Engineer: A tryptophan on a helix marks this site on the target, a bacterial PIN domain protein. The binder is a nanobody, and both chains are numbered sequentially, with no antibody scheme.

Target: MKSTLIDAGPIIALFNKNDTYHKKIKDFMKEYKGILLSTWPVVTEVSHMLDFSVQTQIDFLTWVNIGGIILEDIDNKDISRISELSRKYSDVPMDVADASLVVLSEKKNIKEIITIDSDYYIYRTVKKEMIKNIFHYTVL

Starting nanobody: QVQLQESGGGLVQPGGSLRLSCAASGDVASIRVWGWYRQSPGKQRELVATIRINGDIEHVYSVKGRFTISRENAKNAWYLQMNSLKPEDTGVYYCHARGMFFEESWGQGTQVTVSS

Backbone model:
């Protein structure tokens, strides 16, 4: 079964009915057949951005609990790499959640992401590879 | 849509064993939680056991150590192995599936009767 990363933007869009991408991400997710992987920094960012409704935050956490995403560990050994990425991309800037996903890509050899953030076109893994965005939210 | 079909129910003596099976068809790739519920006479339907897509297993306390849930991904099937059956385990057993967007699918139920 295929594994794909997901960042905060698509998840926020999924749970916020007023988000511009709500319908598009919901339709995409209905067709997606793999396992979505993410990190605790992403969960924290999503929960913060859903603070307009405690019930929506609970719905999101319930979704995580039933396996909407699978959380992978980022620990102390990864901090040096996260700092390196944050420094390299300080002009973007790259936040900790983005850095955690690049690290997860490197650790698990995962090459695809679902994101609304065009900055993933810029980011490169230690192997100098792009993490390919599989969510096509605009005409290119 | 996911369609579910149970099998394996029946009459058994106390201390006996049964194995329930659930077969899924349709949009099976959407399933995230596989489960078994039961409804005893005069009671509300209750959770018996679940397995999540990450492999986490949960059993209700009253069946822990006696019942085992398992999943066979290649066959789109999951099972409830019921050992050391007691009269209070009598009821209709339903297989259940929950999808990524909390979609639920239920089987029609299979009767399990434990009596001397």

How do they meet?

Analyst: Every structure and binding effect here is a prediction, with no measurement behind it. The nanobody's CDR3 lies against that tryptophan, Trp63, and the target's Leu14, Met29 and Ile66. CDR2 reaches target Ile35, Asn65 and Ile70, while CDR1 contributes a salt bridge from Asp27 to target Lys33. This design is our reference until a variant improves on it.

Engineer: What happens with Arg52 to Phe, Ile53 to Phe and Met100 to Leu in the nanobody?

Analyst: The combination is predicted to diminish binding. In the reference, Arg52 hydrogen-bonds to the backbone of target Asn65, Ile53 rests on target Ile35 and Gly67, and Met100 lies against target Met29 and Trp63. The variant has no reliable placement, and the mutations' effects cannot be separated.

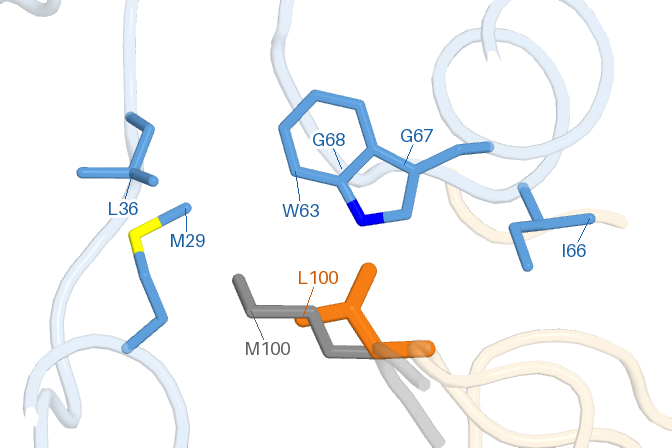
Met100 to Leu near target Met29, Trp63 and Ile66, with the old side chain gray, the new one orange and target residues blue. Throughout, dashed lines are the polar contacts of just the one model drawn; the text counts only contacts that most of the models share.

Engineer: And Ile53 to Phe alone?

Analyst: The modelled interaction gets weaker. Isoleucine fits against target Ile35 and Gly67, whereas the phenylalanine variant cannot be positioned with confidence. The larger ring may be hard to accommodate with the surrounding loops as they are.

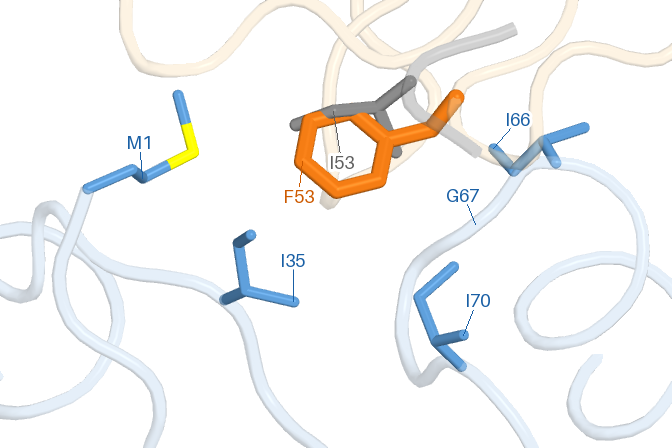
Ile53 to Phe beside target Ile35, Gly67 and Ile70.

Engineer: What about Phe101 to Glu, in CDR3?

Analyst: That variant is less likely to bind, by the model. Phe101 covers target Leu14, Met29 and Lys30. A nearby lysine might seem to invite an acid, but no dependable complex emerges. The patch probably needs nonpolar cover, which the lysine's hydrocarbon stem can also accept.

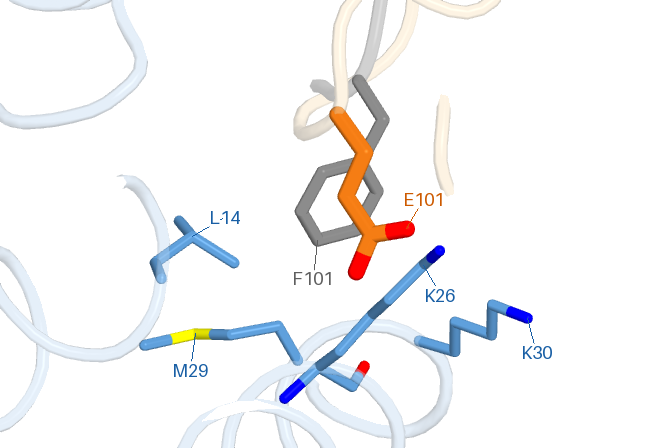
Phe101 to Glu among target Leu14, Lys26, Met29 and Lys30.

Engineer: And the shorter acid, Phe101 to Asp?

Analyst: It is also predicted to diminish binding, and the pose is uncertain. Aspartate offers even less hydrocarbon to target Leu14 and Met29, and shedding water from its charge would probably be costly.

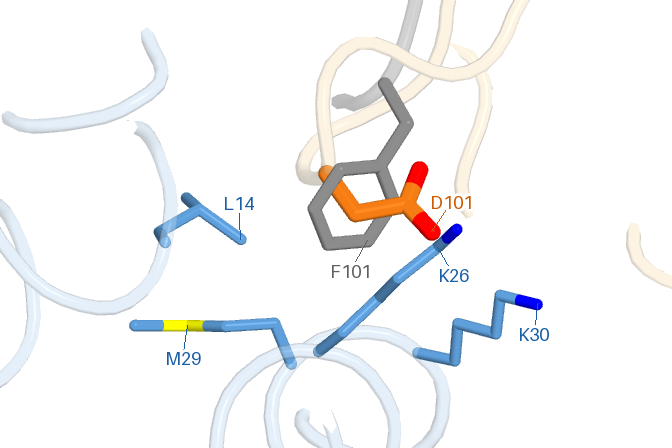
Phe101 to Asp with target Leu14, Met29 and Lys30.

Engineer: Suppose Ile53 to Phe comes with Phe102 to Tyr?

Analyst: The pair weakens the modelled interaction. Phe102 normally sits against target Thr62, Trp63 and Ile66, but this variant finds no convincing position. Since Phe53 is unfavorable alone in this reference, we learn little about the tyrosine.

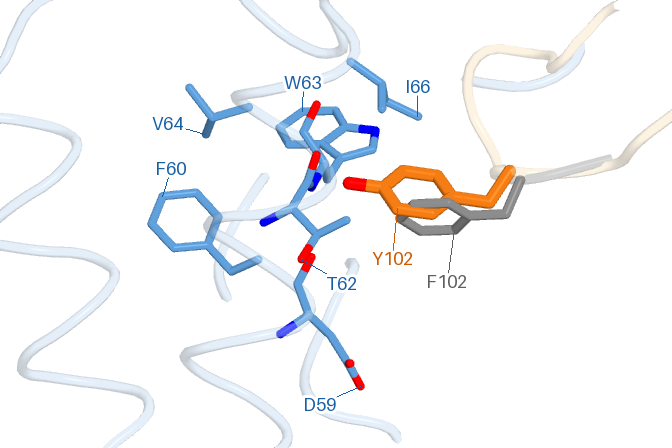
Phe102 to Tyr near target Thr62, Trp63 and Ile66, with the variant superimposed on the earlier pose.

Engineer: How does Arg52 to Ser fare in CDR2?

Analyst: Binding becomes less likely, by the model. Arginine reaches the backbone of target Asn65, while the serine variant's placement is unresolved. Serine can hydrogen-bond too, but is probably too short to span that gap.

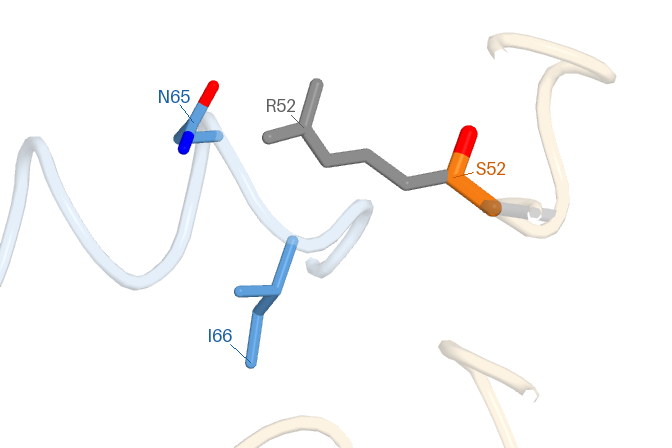
Arg52 to Ser near target Asn65 and Ile66, overlaid on the earlier pose.

Engineer: What of Ala29 to Leu, Arg52 to Val and Phe101 to Gly?

Analyst: Together they are predicted to diminish binding. Ala29 touches target Lys33, and leucine adds bulk there. Valine cannot reproduce Arg52's hydrogen bond, and glycine has no side chain to cover target Leu14 and Met29. With no trustworthy pose, any of these could be responsible.

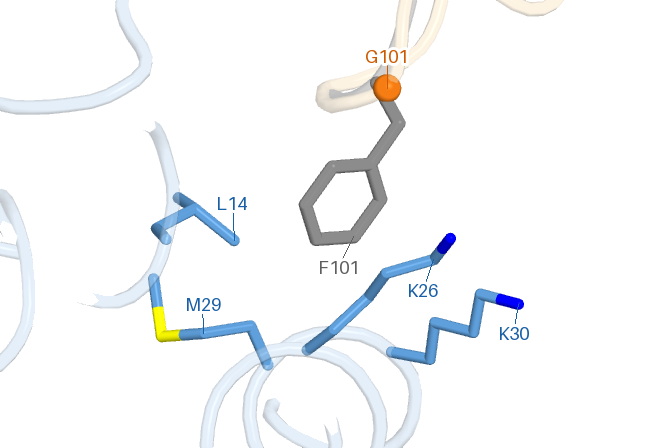
Phe101 to Gly by target Leu14, Met29 and Lys30, shown on the earlier pose.

Engineer: And Ser30 to His in CDR1, with Ile53 to Phe and Asn54 to Leu?

Analyst: This set is predicted to boost binding and becomes the reference. Ser30 has no steady contact, whereas His30 leans on target Lys30 and hydrogen-bonds to the backbone of target Tyr32. Phe53 lies on target Ile35 and Ile70, and Leu54 gives Ile70 a nonpolar partner in place of asparagine. The binder's Arg32 also gains packing on target Ile66 and Gly67 and a bond to the Gly67 backbone. Phe53's value evidently depends on its company, though no single mutation can take the credit.

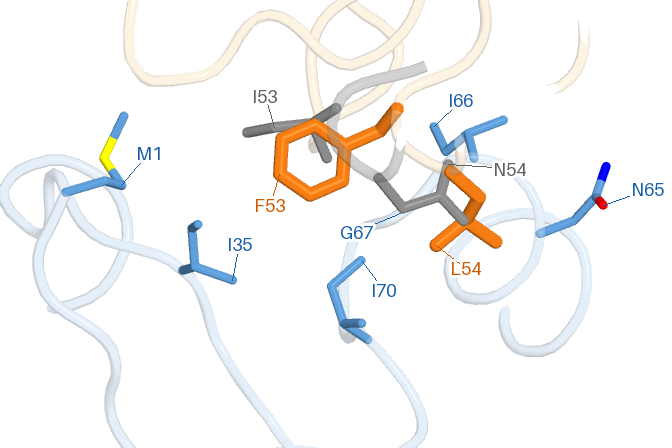
Ile53 to Phe and Asn54 to Leu beside target Ile35, Gly67 and Ile70.

Engineer: From there, what does Phe102 to Tyr do alone?

Analyst: The modelled interaction weakens. Phenylalanine nestles against target Thr62, Trp63 and Ile66, but the tyrosine variant has no settled pose. The only addition is a hydroxyl, which may lack room or a polar partner.

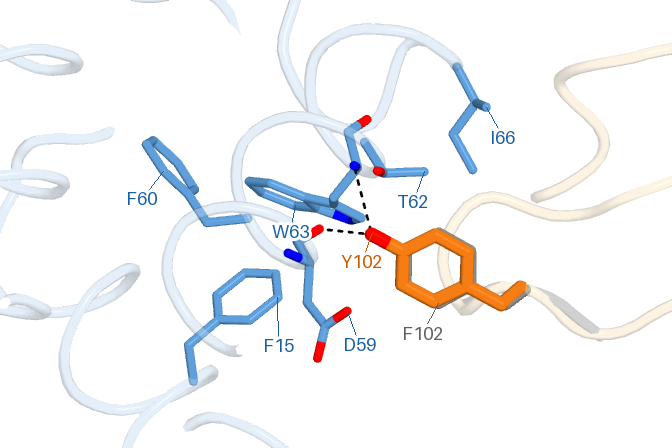
Phe102 to Tyr among target Phe15, Thr62, Trp63 and Ile66.

Engineer: What about His30 to Val?

Analyst: The variant is far less likely to bind, by the model, and cannot be placed reliably. Valine's side chain cannot hydrogen-bond to the backbone of target Tyr32 and has less reach toward target Lys30. That suggests histidine anchors this edge of the interface.

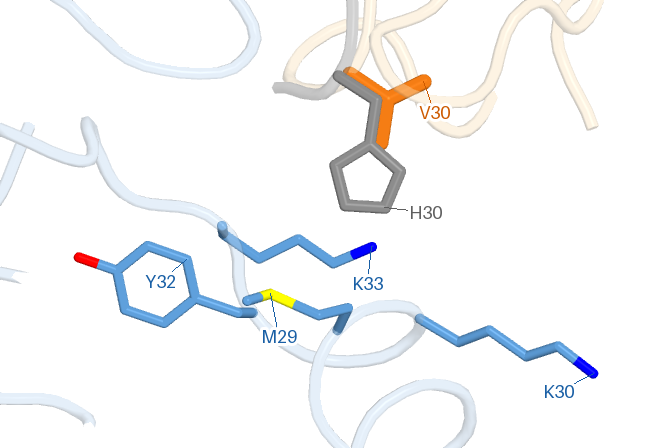
His30 to Val near target Met29, Lys30, Tyr32 and Lys33.

Engineer: And Arg52 to Lys with Ile57 to Thr, both in CDR2?

Analyst: The modelled interaction gets stronger, so both are carried forward. Lysine, also long and positively charged, keeps the hydrogen bond to target Asn65. Neither isoleucine nor threonine at 57 touches the target steadily. The contacts do not explain the gain.

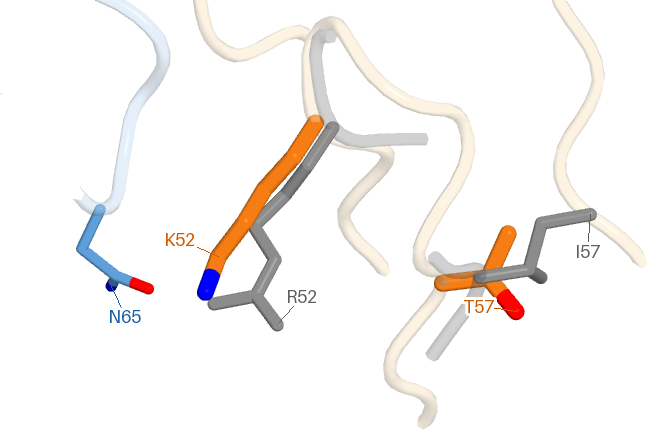
Arg52 to Lys and Ile57 to Thr, with target Asn65.

Engineer: What if His30 goes back to Ser, along with Met100 to Leu?

Analyst: That is predicted to diminish binding. Serine loses histidine's packing on target Lys30 and its bonds to the backbone of target Met29 and Tyr32. Leu100 preserves methionine's backbone bond to target Trp63 and its contact with Gly68, and also packs against Trp63. Losing histidine is the likelier cause, although this pair cannot prove it.

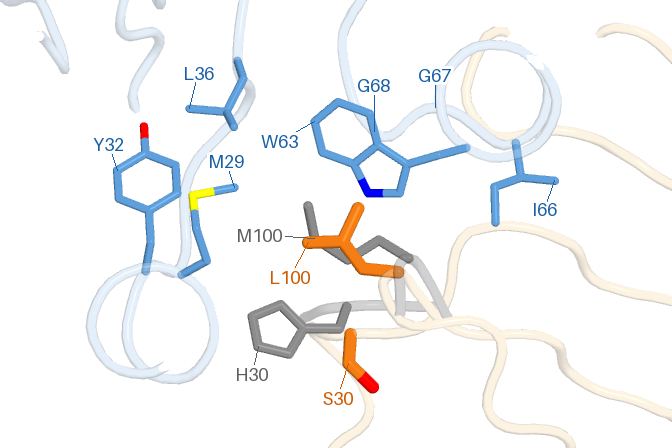
Met100 to Leu and His30 to Ser, with target Met29, Tyr32, Trp63 and Gly68.

Engineer: How about Arg32 to Phe, Phe101 to Trp and Phe102 to Tyr?

Analyst: The modelled interaction gets much weaker, with no credible pose. Arg32 lies along target Ile66 and Gly67 and bonds to the Gly67 backbone, which phenylalanine's ring cannot do. Both CDR3 rings also grow, possibly crowding target Met29 and Trp63. Only Tyr102 has a separate result, and it is unfavorable.

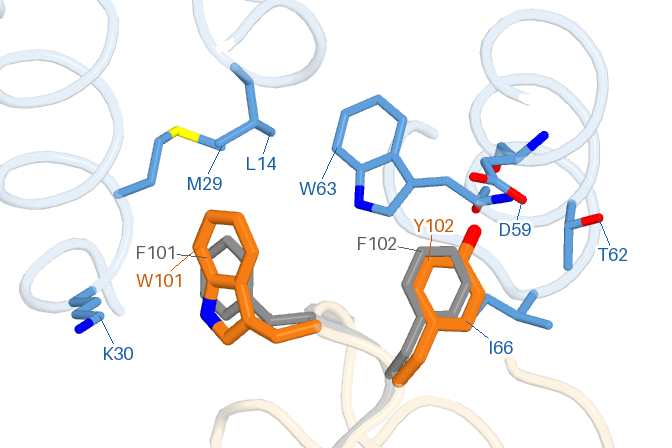
Phe102 to Tyr and Phe101 to Trp near target Leu14, Met29, Trp63 and Ile66, superimposed on the earlier pose.

Engineer: And Lys52 to Asn with Phe102 to Trp?

Analyst: By the model, binding is far less likely, and the arrangement is uncertain. Asparagine may fall short of target Asn65, which lysine reaches. Tryptophan may be too large for Phe102's place against target Thr62, Trp63 and Ile66. Either or both could matter.

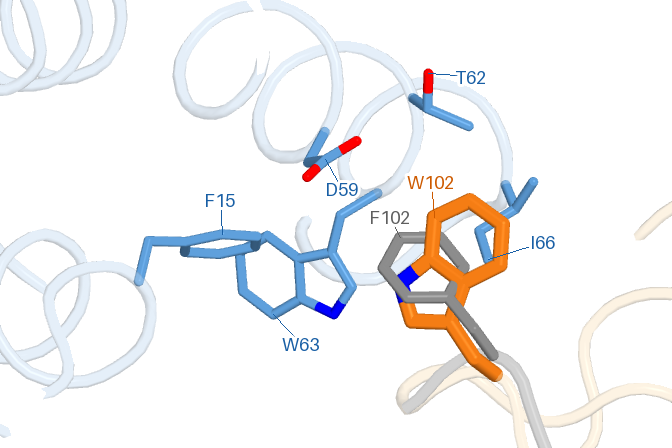
Phe102 to Trp beside target Phe15, Thr62, Trp63 and Ile66.

Engineer: What does Arg98 to Leu do in CDR3?

Analyst: It is predicted to boost binding and joins the reference. Arg98 touches target Ile66 in the starting design but by now has no steady contact, and leucine just grazes Ile66. Removing an unused charge beside a nonpolar surface may help more than that faint contact does.

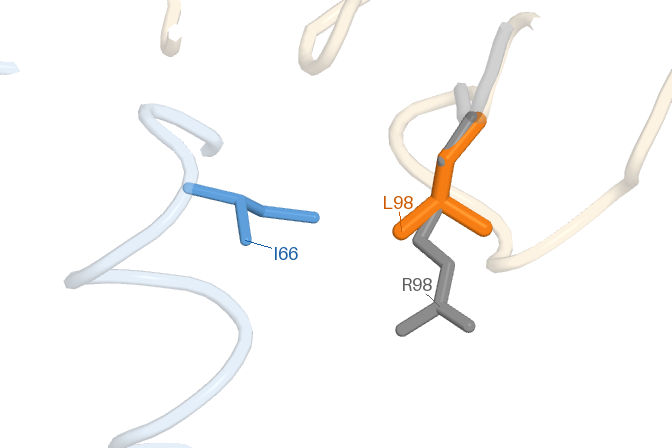
Arg98 to Leu next to target Ile66.

Engineer: What about Val33 to His, Gly99 to Glu and Phe102 to Leu?

Analyst: These are predicted to diminish binding sharply. All three positions border target Ile66: Val33 and Phe102 press against it, and Gly99 brushes it. Polar bulk and charge there, along with the loss of a ring beside target Trp63, plausibly spoil the fit, but the pose is too doubtful to tell.

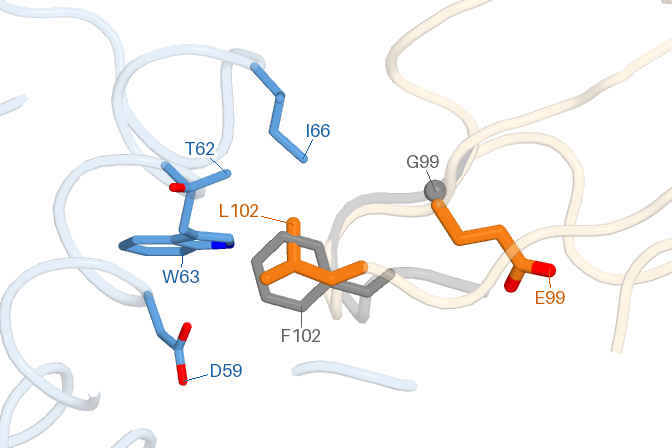
Phe102 to Leu and Gly99 to Glu near target Thr62, Trp63 and Ile66.

Engineer: And Arg32 to Tyr, Met100 to Leu and Phe102 to Trp?

Analyst: The modelled interaction is much weaker and has no well-defined geometry. Tyrosine may not reproduce Arg32's bond to the backbone of target Gly67, and tryptophan could crowd target Trp63. Leu100 keeps methionine's backbone bond to Trp63 in an earlier variant, so it seems the lesser suspect.

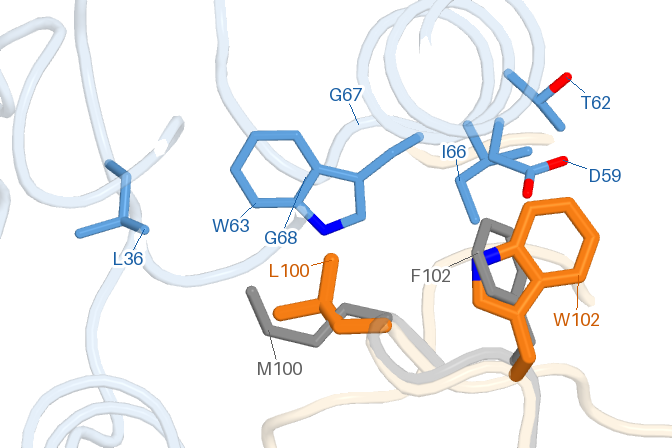
Phe102 to Trp and Met100 to Leu by target Leu36, Trp63 and Ile66, overlaid on the earlier pose.

Engineer: What happens with Phe101 to Leu?

Analyst: This variant is more likely to bind, by the model, and becomes the reference. At this stage Phe101 touches target Met29 and Lys30, while leucine reaches Leu14 too. The binder's Arg32 regains a bond to the backbone of target Gly34, and Leu98 settles against target Ile66. Unlike the acids, leucine stays nonpolar, and its smaller size may let the loops seat better.

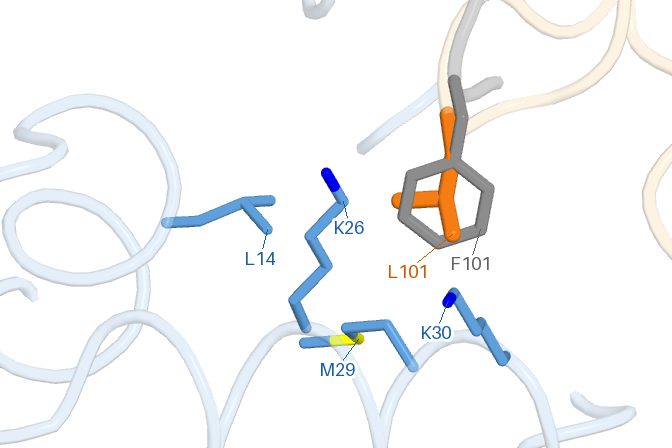
Phe101 to Leu among target Leu14, Lys26, Met29 and Lys30.

Engineer: Which design is best overall?

Analyst: That last one, carrying His30, Lys52, Phe53, Leu54, Thr57, Leu98 and Leu101. Its predicted binding is far stronger than the starting design's, though the modelled interface is only moderately confident.

Final nanobody: QVQLQESGGGLVQPGGSLRLSCAASGDVAHIRVWGWYRQSPGKQRELVATIKFLGDTEHVYSVKGRFTISRENAKNAWYLQMNSLKPEDTGVYYCHALGMLFEESWGQGTQVTVSS

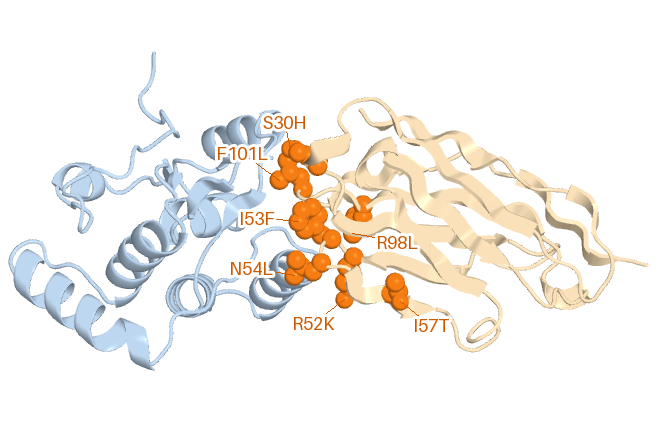
The final complex, with the target pale blue, the binder pale orange and side chains that differ from the start as orange spheres.

Engineer: So what does this target want from a binder?

Analyst: The predictions favor a closely fitted nonpolar core. Binder Phe102 meets target Phe15, Thr62, Trp63 and Ile66, and Leu101 covers target Leu14, Met29 and Lys30. Val33 and Leu98 flank target Ile66, while Met100 touches target Leu36 and bonds through its backbone to Trp63. Phe53 and Leu54, favored as a set with His30, cover target Ile35 and Ile70.

Around that core, they favor polar side chains with enough reach: His30 for the target backbone at Met29 and Tyr32, Arg32 for the backbone at Gly34 and Gly67, and Lys52 for Asn65. Asp27's salt bridge to target Lys33 remains, though no variant tests it.

They argue against acids at binder position 101, tyrosine at 102, valine at 30 and serine at 52. Aromatics at 32, tryptophan at 101 or 102, and polar bulk around target Ile66 also look unfavorable, but that evidence comes only from combined mutations.